# Side-chain swaps in a minibinder against a Devosia DUF2147 protein

The target is the DUF2147 domain-containing protein from Devosia sp.

Target sequence: MRRLQKTQIQLGWCSLWRWYLRIVFFALLTGSALADSNFFAPKVVGTWFTKSQSQVTIEPCEQGYCGVLTNVVIPQFLIDKYGDNVAAMEGNYIDALNKDPALRGRPVLGLQILVLNSDTEQNRLEGTIYNPEDGETYNGFMEMIDDNNIRLSGCILFNLICLGEDWVRVTPSTASR

Starting binder: MDLNAFELRLYLQAAIFMKRNREKVKGVSDEELQELKELVIENLRKRGGYDGVIEAVEELFAQ

Predicted starting complex, target first:
Amino acid sequence: MRRLQKTQIQLGWCSLWRWYLRIVFFALLTGSALADSNFFAPKVVGTWFTKSQSQVTIEPCEQGYCGVLTNVVIPQFLIDKYGDNVAAMEGNYIDALNKDPALRGRPVLGLQILVLNSDTEQNRLEGTIYNPEDGETYNGFMEMIDDNNIRLSGCILFNLICLGEDWVRVTPSTASR
Amino acid sequence: MDLNAFELRLYLQAAIFMKRNREKVKGVSDEELQELKELVIENLRKRGGYDGVIEAVEELFAQ
């Protein structure tokens, strides 16, 4: 009885171990031909429309790629309500929801909101996102959908829940107002 | 009234901007500006975590 139970337990262990070794061996056979280079990383350089029609310009930086707010929009409902009283507000938006009182007076125009690490997975860049709309910093990532469309995803709850927003490249034909 | 995140952000910016530039603001009464402040503060309280922002807005409007 106990000798048969020991044999069954050891066979169970050997079965799991053989399965594990097959996975590792298969991974080694795929070779090192897969260079972990992110060939999409240079393509994120440029200016992008956000969902709110603000513009973020992404450029190379020390950390990889950094995104800066280069245009913010006064929505029509605010202009309809307050008219000329808010017309100059476009260049004067502040980081009013920032948790640090020392940072609340800073302009959002020219603010770095995005830091992406260039040494991550082939078709996505990981990094951090500061959102002036709620004053929060998120871990997140950016994915290339195509040459003119990217998805920026922000994550919460230890990266358990991620929500994405699609950004469209600003070109001469899309930059027109 | 409940504001979504986009509206709250923009109404907060408008309240701060118009209060700081009160002398240049036309066609918006002090009562209307106070109502805008109260709307923004109500919505910041509902979301939670903005007590410091609420205090800063109240301080600005007390000037």

All structures and binding outcomes described here are computational predictions, and none has been measured.

1. With tyrosine in place of Leu36, in the binder's second helix, predicted affinity is far lower than for the starting design. Leucine rests against target Tyr82; tyrosine keeps that contact and also touches and hydrogen-bonds to target Lys81. However, binder Tyr11 loses target Lys81 and Tyr82, and binder Ala14 loses target Leu78. The larger ring seems to make its bond at the expense of the first helix's packing. The starting design remains the incumbent, the best so far, on which the next swap is made.

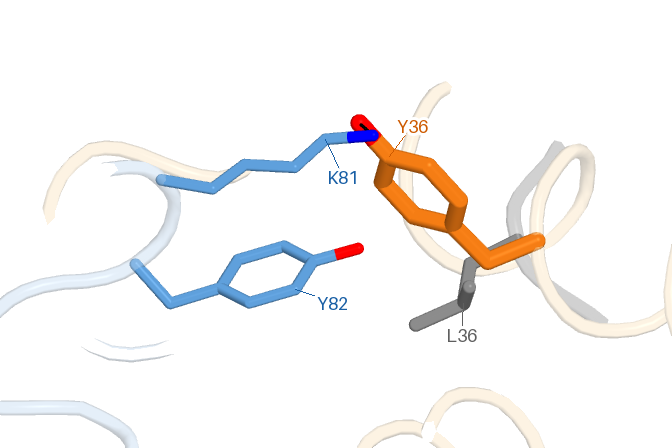
Tyrosine (orange) in place of binder Leu36 (gray), with target Lys81 and Tyr82 (blue). In every panel, a dashed line is a polar contact in that particular model; some don't hold up in repeat predictions, and the text doesn't count them.

2. Phenylalanine in place of Val53, in the third helix, makes the binder much less likely to bind, by the model. Valine sits against target Leu97 and Arg104, and phenylalanine adds target Ala96 to these, while binder Leu10 comes away from target Leu78. One reading is that the bulky ring shifts the binder enough to loosen packing elsewhere. The swap is dropped.

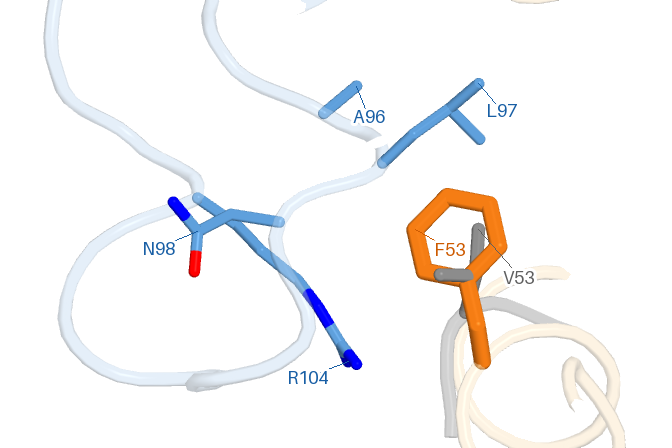
Phenylalanine in place of binder Val53, with target Ala96, Leu97, Asn98 and Arg104.

3. Leucine in place of Tyr11, in the binder's first helix, lowers predicted affinity. The tyrosine spans target Phe77, Leu78, Lys81 and Tyr82, whereas leucine reaches only Phe77. Being hydrophobic is apparently not enough: covering this helical stretch of the target seems to take a longer, broader side chain. Tyr11 stays.

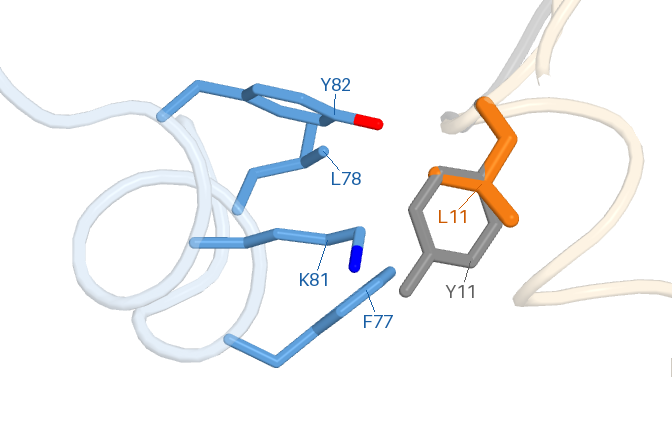
Leucine in place of binder Tyr11, with target Phe77, Leu78, Lys81 and Tyr82.

4. The variant with methionine in place of Phe17, also in the binder's first helix, has far lower predicted affinity. Phenylalanine lies on target Ala88 and Met89; methionine keeps Met89 but trades Ala88 for Asn92. Binder Leu10 also loses target Leu78, and binder Ala14 loses target Tyr82. A rigid, flat ring may seat this helix better than a flexible chain does. The incumbent is unchanged.

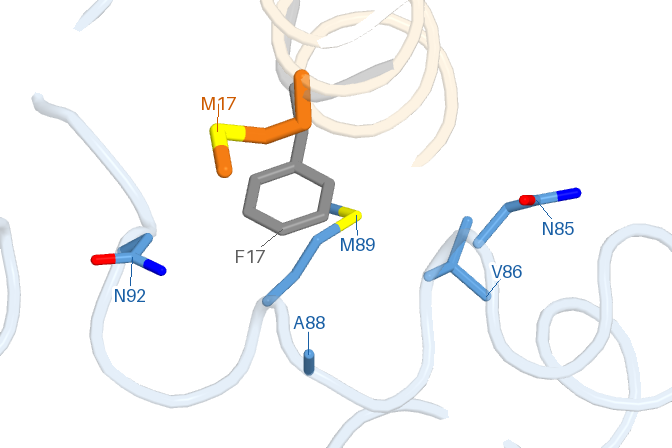
Methionine in place of binder Phe17, with target Asn85, Val86, Ala88, Met89 and Asn92.

5. Lysine in place of Leu44, in the binder's second helix, leaves the design much less likely to bind, by the model. Leucine only grazes target Leu97, and lysine makes no lasting target contact. The larger changes are indirect: binder Leu12 loses target Ala96, and binder Tyr50, though it gains target Lys99, loses Leu97 and its hydrogen bond to the Asp134 backbone. Leu44 may support these interface residues in a way that a charged side chain cannot, and it is retained.

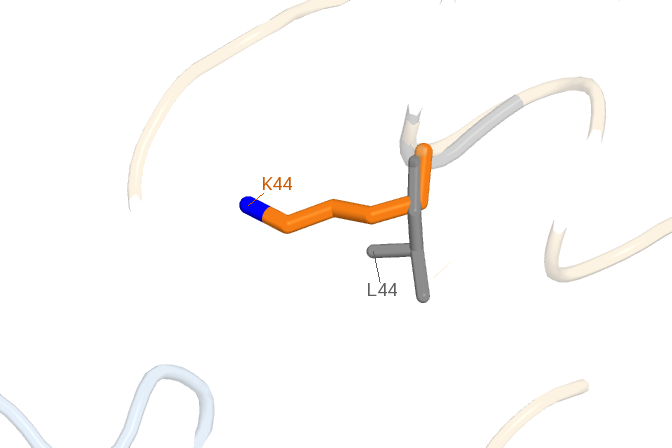
Lysine in place of binder Leu44, with the old binder laid onto the new pose and no target residue near enough to draw.

6. With lysine in place of Tyr50, in a binder loop, predicted affinity is lower. Tyrosine contacts target Leu97 and Asp134 and hydrogen-bonds to the Asp134 backbone, while lysine merely brushes Asp134. A positive charge near an aspartate looks attractive, but no salt bridge appears, and the loss of the ring's packing and hydrogen bond probably explains the result. The incumbent keeps its tyrosine.

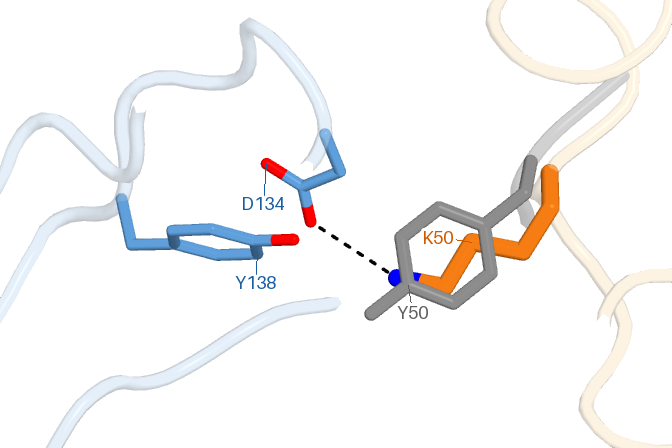
Lysine in place of binder Tyr50, with the old binder laid onto the new pose and target Asp134 and Tyr138 drawn.

7. Asparagine in place of Gln13, in the binder's first helix, raises predicted affinity. Both amides touch target Tyr93 and hydrogen-bond to the backbone of target Ile94, but asparagine, shorter by one methylene, packs against Met89 instead of Ile94. Elsewhere, binder Tyr50 gains target Lys99 and binder Ala14 loses target Tyr82. The shorter side chain plausibly fits more comfortably against this target loop. This variant becomes the incumbent, and Asn13 is carried forward.

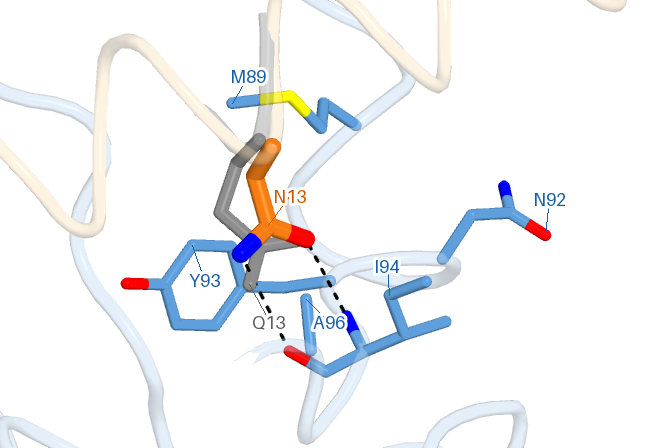
Asparagine in place of binder Gln13, with target Met89, Asn92, Tyr93, Ile94 and Ala96.

8. Histidine in place of Arg9, one turn earlier in the same helix, makes the binder more likely to bind, by the model. Arginine contacts target Tyr93 and Glu133, with a hydrogen bond to the former and a salt bridge to the latter. Histidine gives up only the salt bridge, and adds packing on target Leu97 and Pro132 and a hydrogen bond to the Ile94 backbone. Binder Phe6 also gains target Glu133. A compact polar side chain appears to suit this site better than a long, charged one. His9 joins Asn13 in the new incumbent.

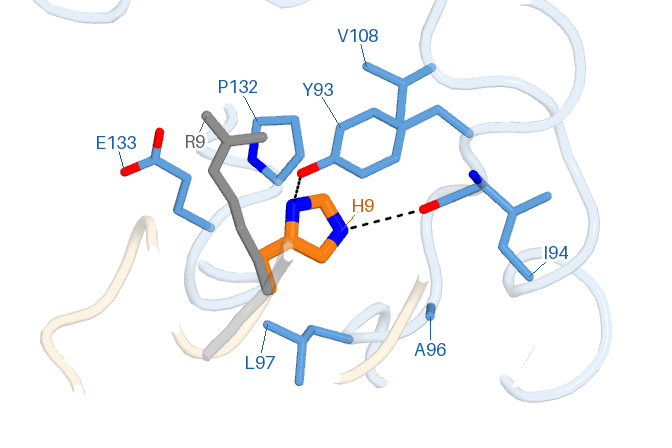
Histidine in place of binder Arg9, with target Tyr93, Ile94, Ala96, Leu97, Val108, Pro132 and Glu133.

9. Phenylalanine in place of Leu44, in the binder's second helix, gives far lower predicted affinity. The ring makes firm contact with target Leu97, which leucine only skims. Yet binder His9 loses its bond to the target's Ile94 backbone, and binder Tyr50 no longer packs against target Lys99 or Asp134. Lysine here also disturbs Tyr50, which suggests that leucine's value lies in positioning other binder residues. The swap is discarded.

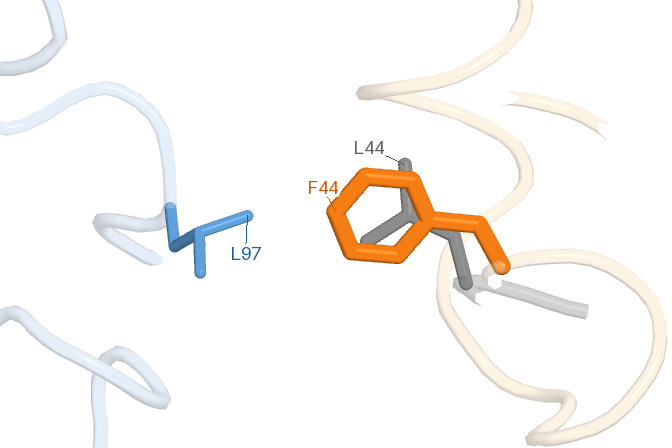
Phenylalanine in place of binder Leu44, with target Leu97.

10. With glutamate in place of Tyr50 in the binder loop, the model rates the design less likely to bind. Tyrosine's packing on target Leu97, Lys99 and Asp134 disappears along with its bond to the Asp134 backbone, and glutamate finds no stable partner. The backbone of binder Gly52 also loses its hydrogen bond to target Arg104. Since either charge fares worse here, the missing tyrosine is the likeliest common cause. The incumbent stands.

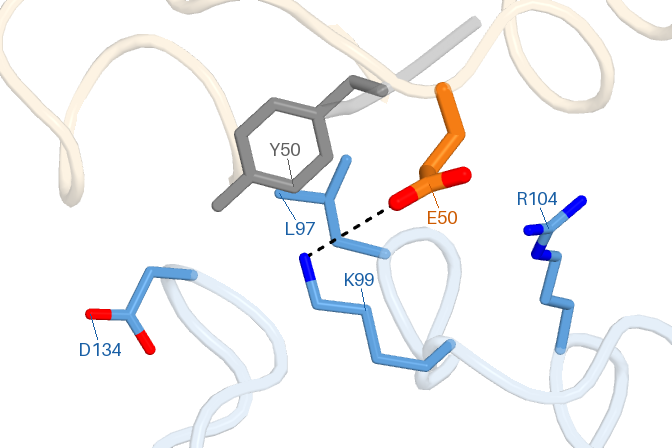
Glutamate in place of binder Tyr50, with target Leu97, Lys99, Arg104 and Asp134.

11. Leucine in place of Asn13, in the binder's first helix, leaves predicted affinity about the same. Leucine lies against target Tyr93 and Ile94, without asparagine's Met89 contact or its bond to the Ile94 backbone. Binder His9 loses its bond to that backbone too, and binder Phe6 loses target Glu133. Target Lys99 trades its contact with binder Tyr50 for a hydrogen bond to the backbone of binder Gly49. Leucine and asparagine have similar length and branching, so shape may matter more here than hydrogen bonding. Asn13 stays.

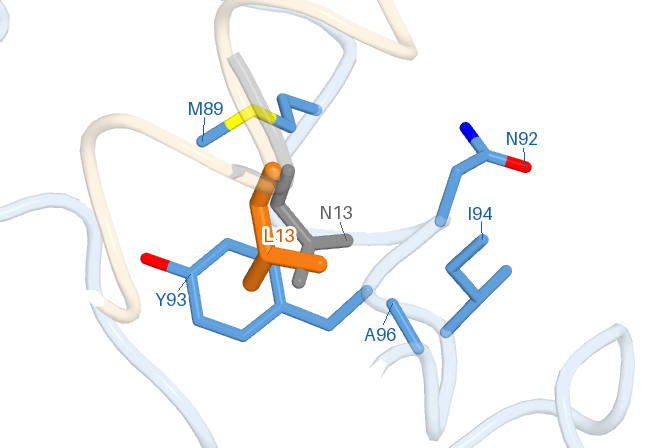
Leucine in place of binder Asn13, with target Met89, Asn92, Tyr93, Ile94 and Ala96.

12. Phenylalanine in place of Val53, now in a binder carrying His9 and Asn13, lowers predicted affinity. The ring keeps target Arg104 but exchanges Leu97 for Ala96. Contacts shift along the first helix as well: binder Ala5 gains target Asp134, binder Leu8 gains target Leu97, and binder Phe6 loses target Ser52. Binder His9 stops packing against target Pro132 and bonds to its backbone instead of Ile94's. In both backgrounds, bulk at this third-helix position seems to unsettle other parts of the interface. Valine is kept.

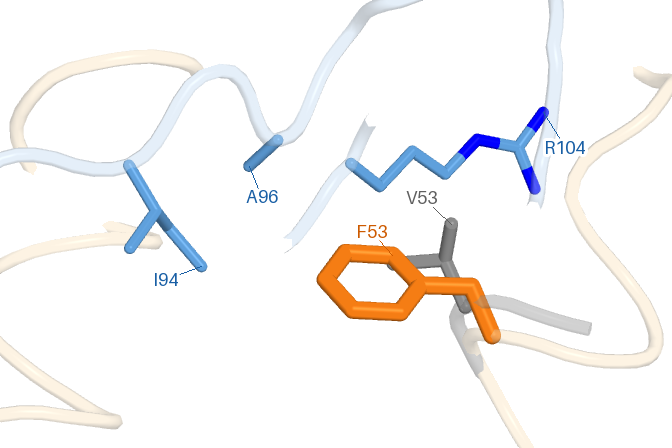
Phenylalanine in place of binder Val53, with the old binder laid onto the new pose and target Ile94, Ala96 and Arg104 drawn.

13. The variant with glutamine in place of His9, in the binder's first helix, is about as likely to bind as the incumbent, by the model. Glutamine preserves the hydrogen bond to target Tyr93 and the packing on Tyr93, Leu97 and Glu133, but lacks the Pro132 contact and the Ile94 backbone bond. Those extras therefore look dispensable. Histidine's advantage over arginine more probably comes from what it shares with glutamine, such as smaller size and contact with Leu97. His9 remains.

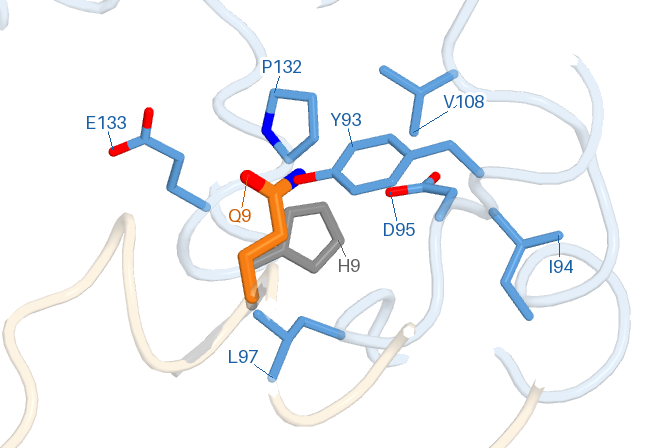
Glutamine in place of binder His9, with target Tyr93, Ile94, Asp95, Leu97, Val108, Pro132 and Glu133.

14. With tyrosine in place of Leu36 in the current incumbent's second helix, predicted affinity is lower. Either side chain contacts target Tyr82, and this time tyrosine makes no bond to Lys81. Binder Tyr11, Asn13 and Met18 lose target Tyr82, Met89 and Asn85, respectively. Tyr11 parts from Tyr82 in both variants with this swap, which points to crowding by the added ring. Leu36 is retained.

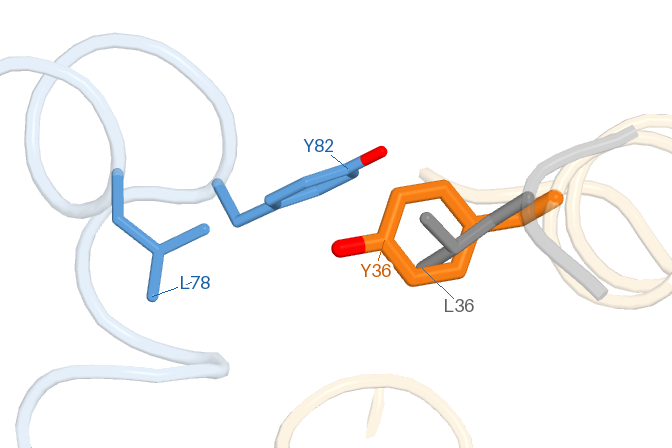
Tyrosine in place of binder Leu36, with target Leu78 and Tyr82.

15. Valine in place of Ala56, in the binder's third helix, leaves predicted affinity essentially unchanged. Neither residue does more than graze target Arg104. The backbone of binder Leu10 gains a hydrogen bond to target Tyr93, while binder Tyr50 loses target Lys99 and binder Gly52 loses its bond to Arg104. These changes may offset one another or simply matter little. The incumbent keeps alanine.

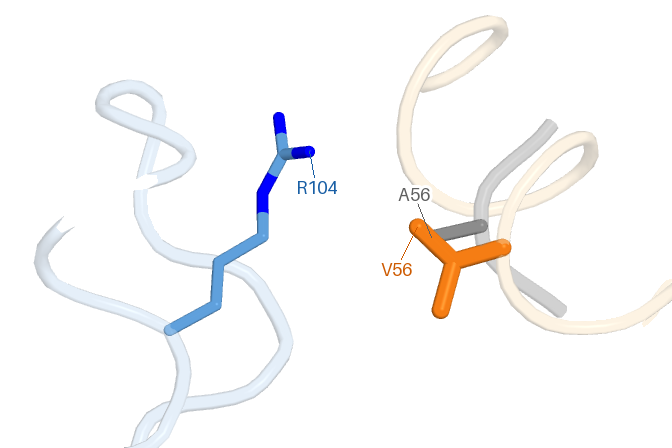
Valine in place of binder Ala56, with target Arg104.

16. Leucine in place of Phe6, early in the first helix, leaves the binder about equally likely to bind, by the model. Phenylalanine touches target Ser52, Pro75, Phe77 and Glu133; leucine keeps only Glu133, and binder His9 loses its bond to the target's Ile94 backbone. The contacts do not explain why these losses cost so little. The swap is not adopted.

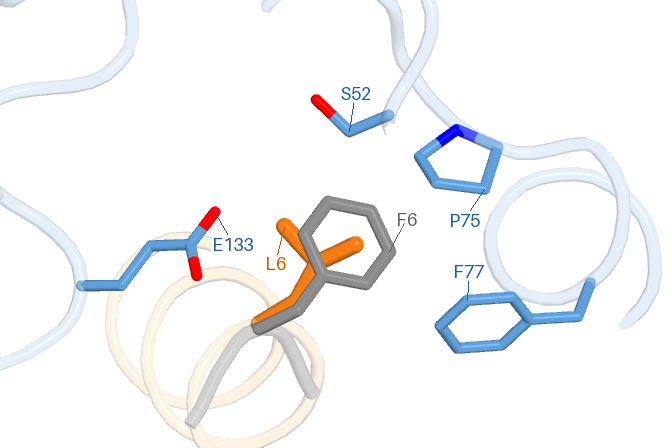
Leucine in place of binder Phe6, with target Ser52, Pro75, Phe77 and Glu133.

The best design overall carries histidine in place of Arg9 and asparagine in place of Gln13. Its predicted affinity is far higher than that of the starting design, and its interface is modelled with confidence.

Final binder: MDLNAFELHLYLNAAIFMKRNREKVKGVSDEELQELKELVIENLRKRGGYDGVIEAVEELFAQ

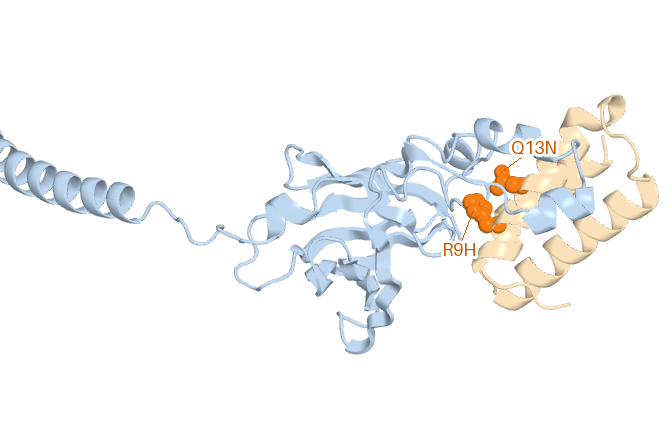
The whole final complex, with the target pale blue, the binder pale orange, and the side chains of binder His9 and Asn13 as orange spheres.

Against this target, the predictions favor a binder whose first helix carries most of the interface. Beside target Tyr93, binder position 9 does best with a medium-sized polar side chain, histidine or glutamine, that bonds to the tyrosine and also reaches target Leu97. Binder position 13 favors a short, branched side chain, with asparagine and leucine about equal. Aromatic rings are preferred over the alternatives tried at binder Tyr11, against target Leu78 and Tyr82; at binder Phe17, against target Ala88 and Met89; and at the binder's loop residue Tyr50, against target Leu97 and Asp134.

Around these, the predictions favor modest aliphatic side chains at binder Leu36, Leu44 and Val53, while positions 6 and 56 tolerate leucine and valine, respectively. The changes to avoid, by the model, are aromatic bulk at binder positions 36, 44 and 53, lysine at 44, either charge at 50, and removal of the rings at 11 and 17. An added contact does not reliably raise predicted affinity here, so each swap is best judged together with what it does to the rest of the interface.